Target, a RelE family toxin of a type II toxin-antitoxin system from Piscirickettsia (possibly a single domain of it): MPTYELRFKKSAIKDLTKITKSLPKSKRRLLKEQIDSLSYNPQPENSKKLKGYDSLYRVNMDNYRVVYTIEKGCIYIIEVILVAHRGEVYKLLKQMKVT

Starting binder, an antibody Fv with heavy and light variable domains: VH: EVQLVQSGAEVKKPGASVKVSCKASGYTFTNYYMYWVRQAPGQGLEWIGEINPKNGNTNFNEKFKSRATLTVDTSTSTAYLELSSLRSEDTAVYYCARGSRLDYWGQGTLVTVSS VL: DIQMTQSPSSLSASVGDRVTITCKASQNVIRRLAWFQQKPGKAPKGLIYSASKLESGVPSRFSGSGSGTDFTLTISSLQPEDFATYYCQQYVLIEITFGQGTKVEIK

A model of the two together, with the target as the first chain:
Amino acid sequence: MPTYELRFKKSAIKDLTKITKSLPKSKRRLLKEQIDSLSYNPQPENSKKLKGYDSLYRVNMDNYRVVYTIEKGCIYIIEVILVAHRGEVYKLLKQMKVT
Amino acid sequence: EVQLVQSGAEVKKPGASVKVSCKASGYTFTNYYMYWVRQAPGQGLEWIGEINPKNGNTNFNEKFKSRATLTVDTSTSTAYLELSSLRSEDTAVYYCARGSRLDYWGQGTLVTVSS
Amino acid sequence: DIQMTQSPSSLSASVGDRVTITCKASQNVIRRLAWFQQKPGKAPKGLIYSASKLESGVPSRFSGSGSGTDFTLTISSLQPEDFATYYCQQYVLIEITFGQGTKVEIK
Repeated sequence: MPTYELRFKKSAIKDLTKITKSLPKSKRRLLKEQIDSLSYNPQPENSKKLKGYDSLYRVNMDNYRVVYTIEKGCIYIIEVILVAHRGEVYKLLKQMKVT
Repeated sequence: EVQLVQSGAEVKKPGASVKVSCKASGYTFTNYYMYWVRQAPGQGLEWIGEINPKNGNTNFNEKFKSRATLTVDTSTSTAYLELSSLRSEDTAVYYCARGSRLDYWGQGTLVTVSS
Repeated sequence: DIQMTQSPSSLSASVGDRVTITCKASQNVIRRLAWFQQKPGKAPKGLIYSASKLESGVPSRFSGSGSGTDFTLTISSLQPEDFATYYCQQYVLIEITFGQGTKVEIK
């Protein structure tokens, strides 16, 4: 089994902080637990590969999406790059020039 | 059993370099980043840098970036920290530790820098 | 960098006491927070990872809680071997950082 290193872009931490302030306490905890669990399973049942990108995945969290990369190898590097409302994901990825 | 065994204590003069080794056993060496952390006497813990043992890629605390070198030898499952241009404030115990959550630690290597 | 601030810096306690140590991060670390125990002359030893998960072999009197920026390590009934310095550590960013430590001393 590969080993997973879960990392975050600093901007994704800012995204997450902003979003969690608008959530009920129970949903904040659930969101953080689900994100942390990517270090054990980077492709859970609620994940999908993003159309038009080679290495981008997202997990659904109500109306929000956690977008991350998977770099495969002996160490799988999972980097959360964006946390956004479902309707804004592709627009924001384009602005970030993610391929 | 996971073990990280470090080289012995060193005494150095200011301006010298030191190279600390960390031999790993009990796991697949290339499956985990190796971290380096130091602790000056009576002080807290300070991150130095990390290395991916598969490809040799490194990241450093900016404080050490100009003076620290991290390398690995995958054939011996050994990681190395080299710190150059030593100063008295570099006197510390230097640790290797496995992965970003530091789940296993070496026993530490005391480096003393004195004139 | 994410600054980690522990409270208190030190405390005195008796065997059997409930001990609580807090760790506050300057930015959201989600649940990527670890706790370590260090005795004089020894390397740190992992106690808790992912904010609340016990490392293998760690007694159940140790527990961790929190998420985001505010985290707590609790020792439910302090034992003689628990007198040590405790550190929190974030591993959400590549640039890992530690709290300044909390020394737990015998009263």

Residues are numbered sequentially along each chain, without an antibody numbering scheme. Binder residues are marked heavy or light, and unmarked residues belong to the target. All structures and binding outcomes here were computed, and none came from an assay.

The site spanned strand and helix. In the starting model, the heavy chain lay against T3 and the strand residues E5 and R7, with heavy E50 forming a salt bridge to R7. The light chain covered L6 and F8 on that strand, along with a helical surface that mixed hydrophobic I13 and L16 with charged K32, E33 and D36. Each mutant was made from, and compared with, the parent sequence, meaning the best design up to that point.

Mutant: heavy Y32I; predicted classification: affinity-reducing. In CDR-H1, the tyrosine had rested against T3, near the target's amino terminus. Isoleucine lost that contact and only grazed I75. The shorter, branched side chain probably could not supply the surface that the ring had offered T3. The parent sequence was kept.

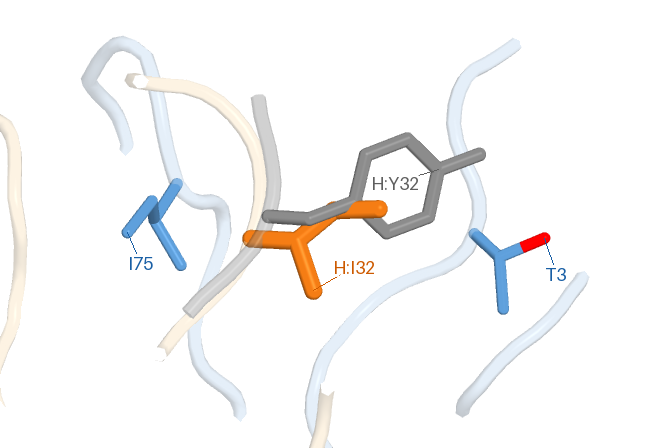
Heavy Y32I beside target T3 and I75, with the old side chain in gray, the new one in orange and target residues in blue. Throughout, dashed lines are the polar contacts of just the one model drawn; a bond that most other predictions lack is treated as absent in the text.

Change: light R31W. Predicted effect on the binder's hold on the target: tighter. The CDR-L1 arginine had lain along K32, E33 and D36, but its positive charge was close to that of R29. Tryptophan removed this pairing, settled against L16, K32, I35 and D36, and made a hydrogen bond to D36. An indole offers a broad nonpolar face and an NH donor, which plausibly suited a hydrophobic patch bordered by an acid. Light S50 gained a backbone hydrogen bond to K32, while light I30 lost touch with K32 and light K53 lost its bond to Y40. This mutant became the parent sequence.

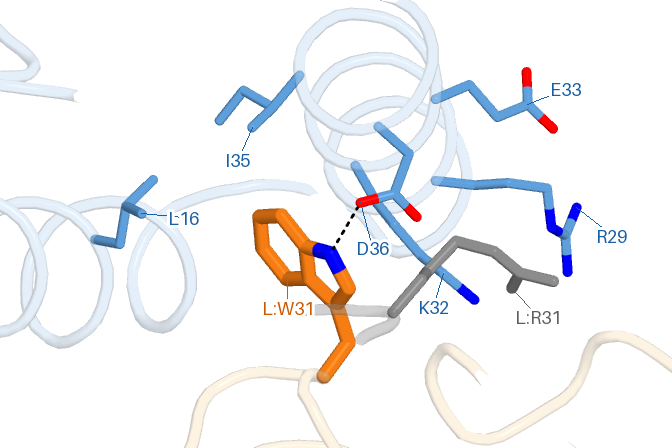
Light R31W with target L16, R29, K32, E33, I35 and D36.

With light R32E, binding was expected to be poorer. This CDR-L1 arginine had lain across L6 and F8 and donated a hydrogen bond to the L6 backbone. Glutamate kept only the contact with F8 and placed a negative charge near D36, while neighbouring light W31 lost its contacts with D36. Charge repulsion and the missing donor were both likely costs, and the replacement was dropped.

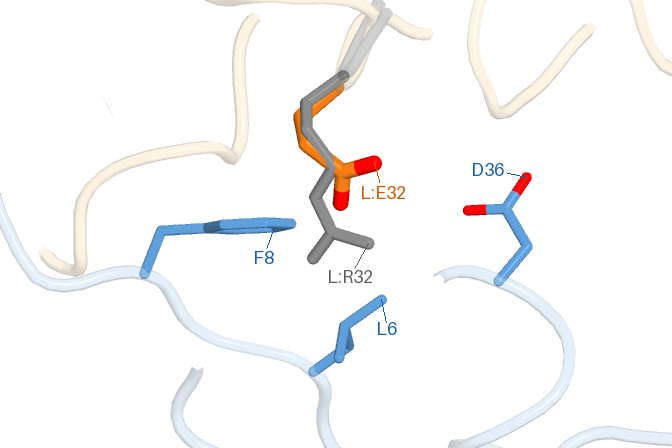
Light R32E with target L6, F8 and D36.

Mutant: light I30P with light V92G; predicted classification: affinity-reducing. In CDR-L1, proline touched F8 and I13 where isoleucine had touched F8 and L16. In CDR-L3, glycine gave up the valine's contact with I13 but made a backbone-to-backbone hydrogen bond with F8. Elsewhere, light W31 reached F8 and light L93 reached I13, but light S50 lost its bond to D36 and light I94 left R7. Smaller side chains may have covered the hydrophobic patch less well, although neither replacement could be blamed individually. Neither was kept.

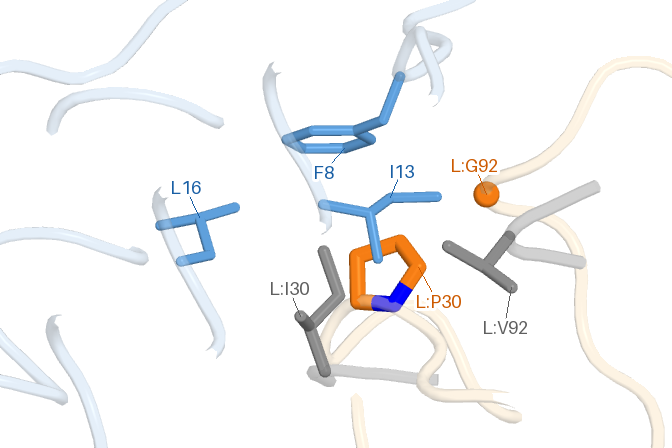
Light I30P and light V92G with target F8, I13 and L16.

Change: light S52D. Predicted effect on the binder's hold: tighter. The CDR-L2 serine had formed a hydrogen bond with K32, whereas aspartate formed salt bridges with both R29 and K32. Matching an acid to this basic edge of the site was the likely benefit. Light S50 also gained a hydrogen bond to K32, though light K53 now sat near that like charge and light W31 lay less closely against D36. Light D52 joined light W31 in the parent sequence.

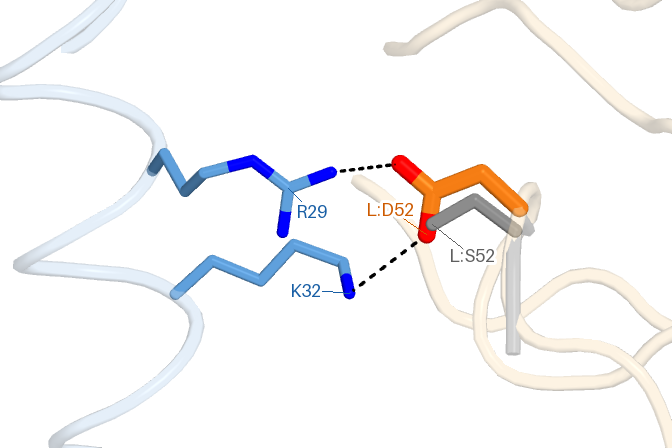
Light S52D with target R29 and K32.

With light W31K and light R32K together, binding was expected to be far poorer. The lysine at light 31 made no lasting contact, giving up L16, K32, I35 and the hydrogen bond to D36. The lysine at light 32 still touched L6 but lost F8 and the bond to the L6 backbone. The binder moved on the target, and new hydrogen bonds from heavy Y35 to R7 and heavy N52 to E71 did not compensate. Flexible amines seemed poor substitutes for the flat indole and guanidinium groups, but their separate costs were unresolved. The pair was discarded.

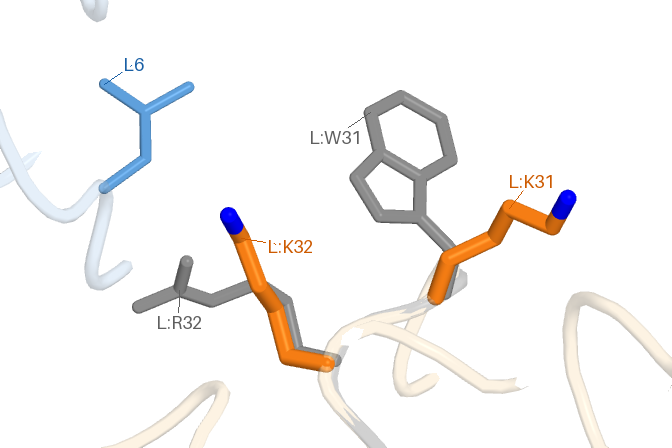
Light W31K and light R32K near target L6, with the old binder laid onto the new pose.

Mutant: heavy G99S; predicted classification: affinity-neutral. Glycine and serine alike only brushed E5 from CDR-H3, so the added hydroxyl apparently found no useful partner. A contact between heavy N31 and Y76 disappeared without evident cost. The parent sequence retained glycine.

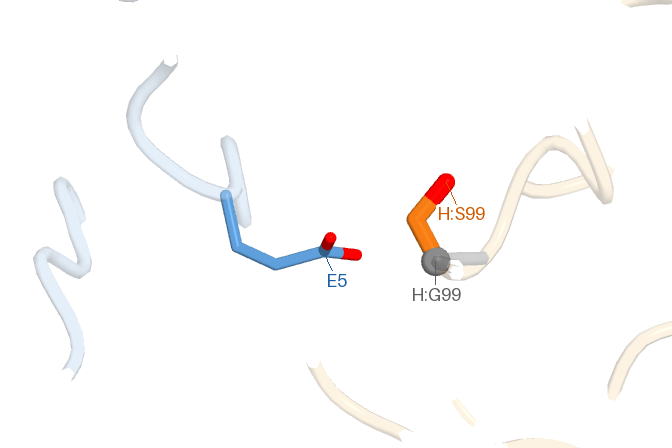
Heavy G99S with target E5.

Change: heavy N31R. Predicted effect on the binder's hold: neither tighter nor looser. Arginine preserved this CDR-H1 position's contact with Y76 and added a hydrogen bond to it. An extra bond need not help, since polar groups give up bonds to water to form it and a long side chain loses freedom. Asparagine stayed.

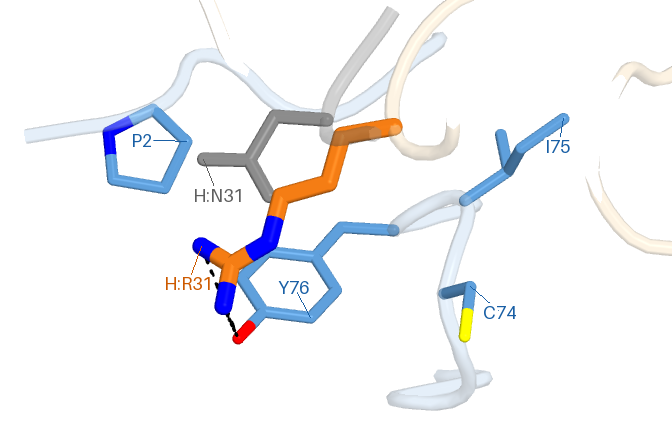
Heavy N31R with target P2, C74, I75 and Y76.

With light L93T, binding was expected to be comparable. The CDR-L3 leucine had only skimmed K10 and I13, and threonine made no persistent contact at all. There was apparently little to lose here, and the parent sequence went on unchanged.

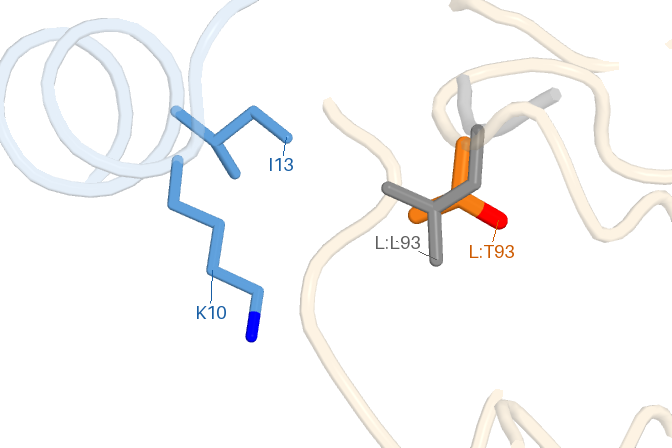
Light L93T with target K10 and I13.

Mutant: light W31A; predicted classification: strongly affinity-reducing. Alanine touched only K32, giving up L16, I35 and the hydrogen bond to D36. Light S50 also lost hydrogen bonds to K32 and D36, and new contacts from light V92 to F8 and light L93 to I13 did not make up the difference. Because this replacement stood alone and added no charge, it pointed to the tryptophan itself as an anchor, probably one that also steadied nearby interactions. Tryptophan was retained.

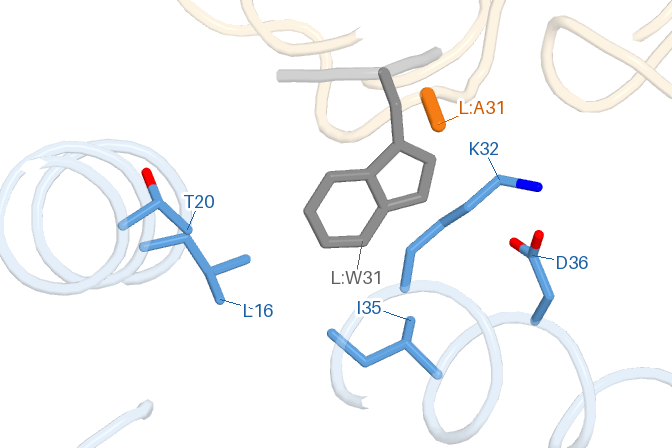
Light W31A with target L16, T20, K32, I35 and D36.

Change: light W31R with light K53H. Predicted effect on the binder's hold: much looser. Neither new residue kept steady contact with the target, and the binder changed position. The tryptophan's interactions were gone, as were the salt bridges from light K53, in CDR-L2, to E33 and D36. Histidine did remove the like-charge pairing with K32, and light R32 gained a salt bridge to D36. Given the alanine result, losing tryptophan could account for much of the drop, but the histidine's share was unknown. Both replacements were dropped.

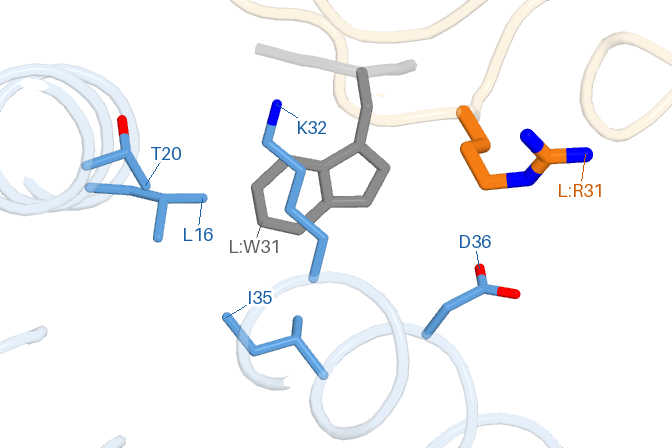
Light W31R with target L16, T20, K32, I35 and D36.

With heavy S100Y, binding was expected to be poorer. The CDR-H3 serine had made a hydrogen bond to E5, while tyrosine merely leaned against it. Heavy Y33 also lost its hydrogen bond to R7. Both serine and tyrosine carry a hydroxyl, but the short side chain probably held it at the right distance for the glutamate. Serine remained in the parent sequence.

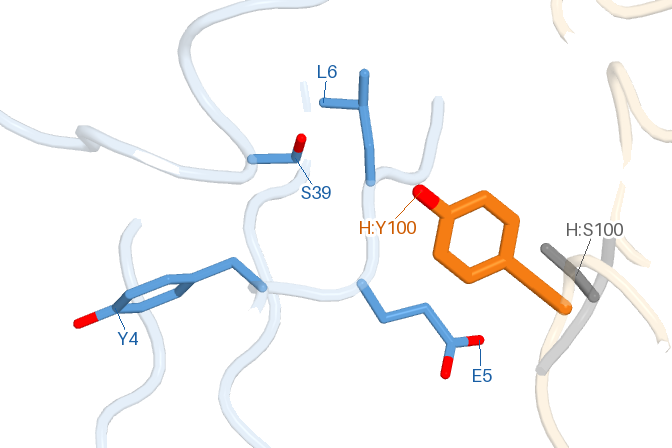
Heavy S100Y with target Y4, E5, L6 and S39.

Mutant: light D52R; predicted classification: affinity-reducing. Reversing the charge removed the salt bridges to R29 and K32, and arginine found no stable partner. Heavy Y33 also lost contacts with R7 and I75. Aspartate had now outperformed both serine and arginine, consistent with a preference for negative charge here, and it was kept.

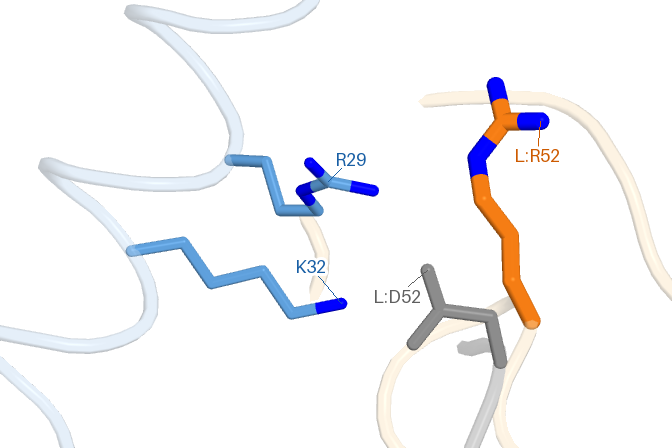
Light D52R with target R29 and K32.

Change: heavy Y33F with light I94T. Predicted effect on the binder's hold: tighter. The CDR-H1 tyrosine had touched E5, R7, I75 and I77, with a hydrogen bond to R7. Phenylalanine, lacking the hydroxyl, lay against E5, G73 and C74 instead. In CDR-L3, threonine touched R7 just as isoleucine had. The binder resettled, with heavy Y35 now bonding to R7 and heavy N31 leaving Y76 to meet P2 and form a backbone-to-backbone hydrogen bond with T3. Heavy N52 and heavy P53 left I75. The new seating may have produced the gain, but neither replacement was tried alone. Both entered the parent sequence.

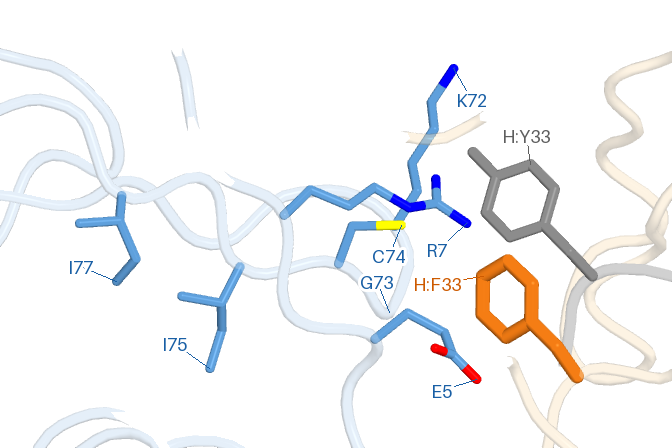
Heavy Y33F with target E5, R7, K72, G73, C74, I75 and I77.

With light W31K and light R32K made in this new parent sequence, binding was expected to be far poorer. The tryptophan had been touching F8, L16, K32, I35 and D36, and its replacement held none of them. The lysine at light 32 kept contact with L6 but lost the arginine's backbone hydrogen bond, its contact with F8 and its salt bridge to D36. The binder moved again, and heavy N31 and heavy Y32 came away from P2 and T3. The new seating thus appeared just as dependent on this part of CDR-L1, and the pair was discarded.

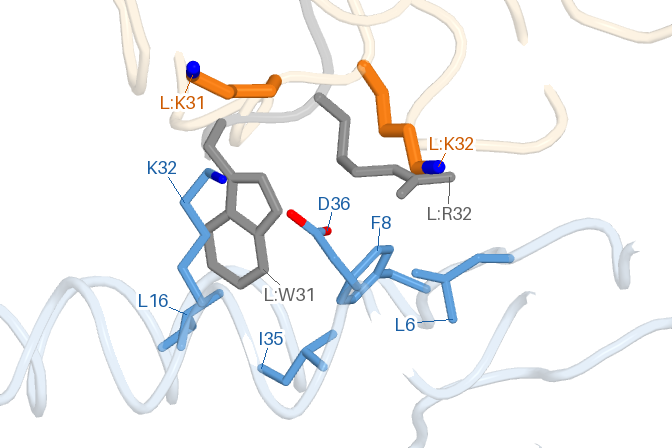
Light W31K and light R32K with target L6, F8, L16, K32, I35 and D36.

Mutant: light I30L; predicted classification: affinity-neutral. Leucine preserved the contacts with F8 and L16 and added I13, which light V92 gave up. Light D52 regained a salt bridge to R29 and light T94 bonded to R7, yet these additions brought no clear gain. Either isomer seemed able to cover the patch, and isoleucine stayed.

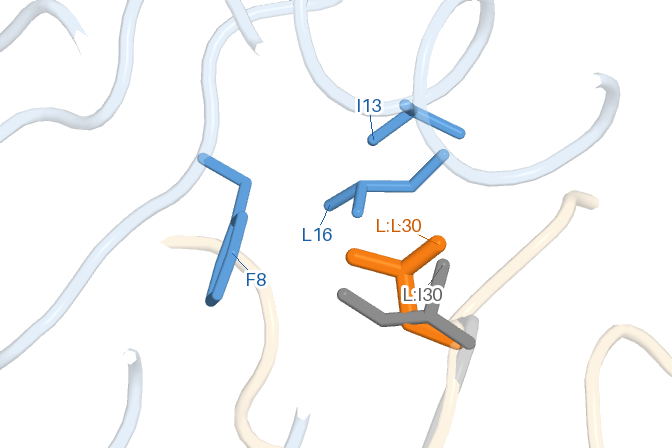
Light I30L with target F8, I13 and L16.

The best design overall carried light R31W, light S52D, heavy Y33F and light I94T. It was predicted to bind far better than the starting design, and its interface was modelled with confidence.

Final sequence: VH: EVQLVQSGAEVKKPGASVKVSCKASGYTFTNYFMYWVRQAPGQGLEWIGEINPKNGNTNFNEKFKSRATLTVDTSTSTAYLELSSLRSEDTAVYYCARGSRLDYWGQGTLVTVSS VL: DIQMTQSPSSLSASVGDRVTITCKASQNVIWRLAWFQQKPGKAPKGLIYSADKLESGVPSRFSGSGSGTDFTLTISSLQPEDFATYYCQQYVLTEITFGQGTKVEIK

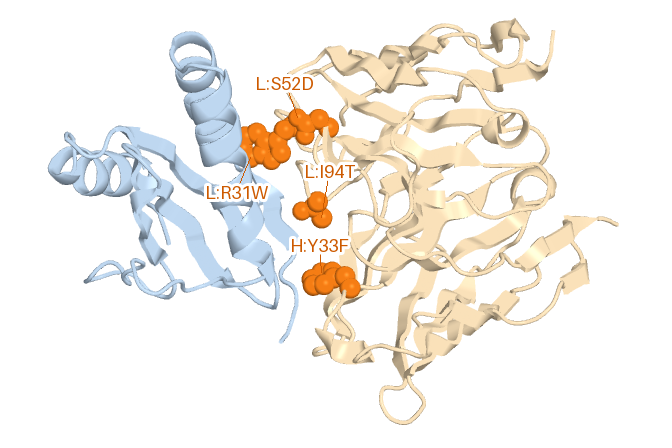
The whole final complex, with the target in pale blue, the binder in pale orange and the side chains that differ from the start as orange spheres.

For this target, the predictions favored above all a tryptophan at light 31, covering F8, L16, K32 and I35 while bonding to D36. Around it they favored arginine at light 32 for the L6 backbone and D36, aspartate at light 52 facing K32 and R29, and isoleucine or leucine at light 30. On the strand side, they favored tyrosine at heavy 32 against T3, a small hydrogen-bonding serine at heavy 100 for E5, and heavy F33 with light T94 as a pair. Heavy E50 and heavy Y35 held R7 in the final model but were never varied, while heavy 31, heavy 99 and light 93 tolerated their replacements without benefit. The predictions argued against small or basic residues at light 31, an acid at light 32, a base at light 52, a bulky ring at heavy 100, isoleucine at heavy 32, and proline at light 30 combined with glycine at light 92.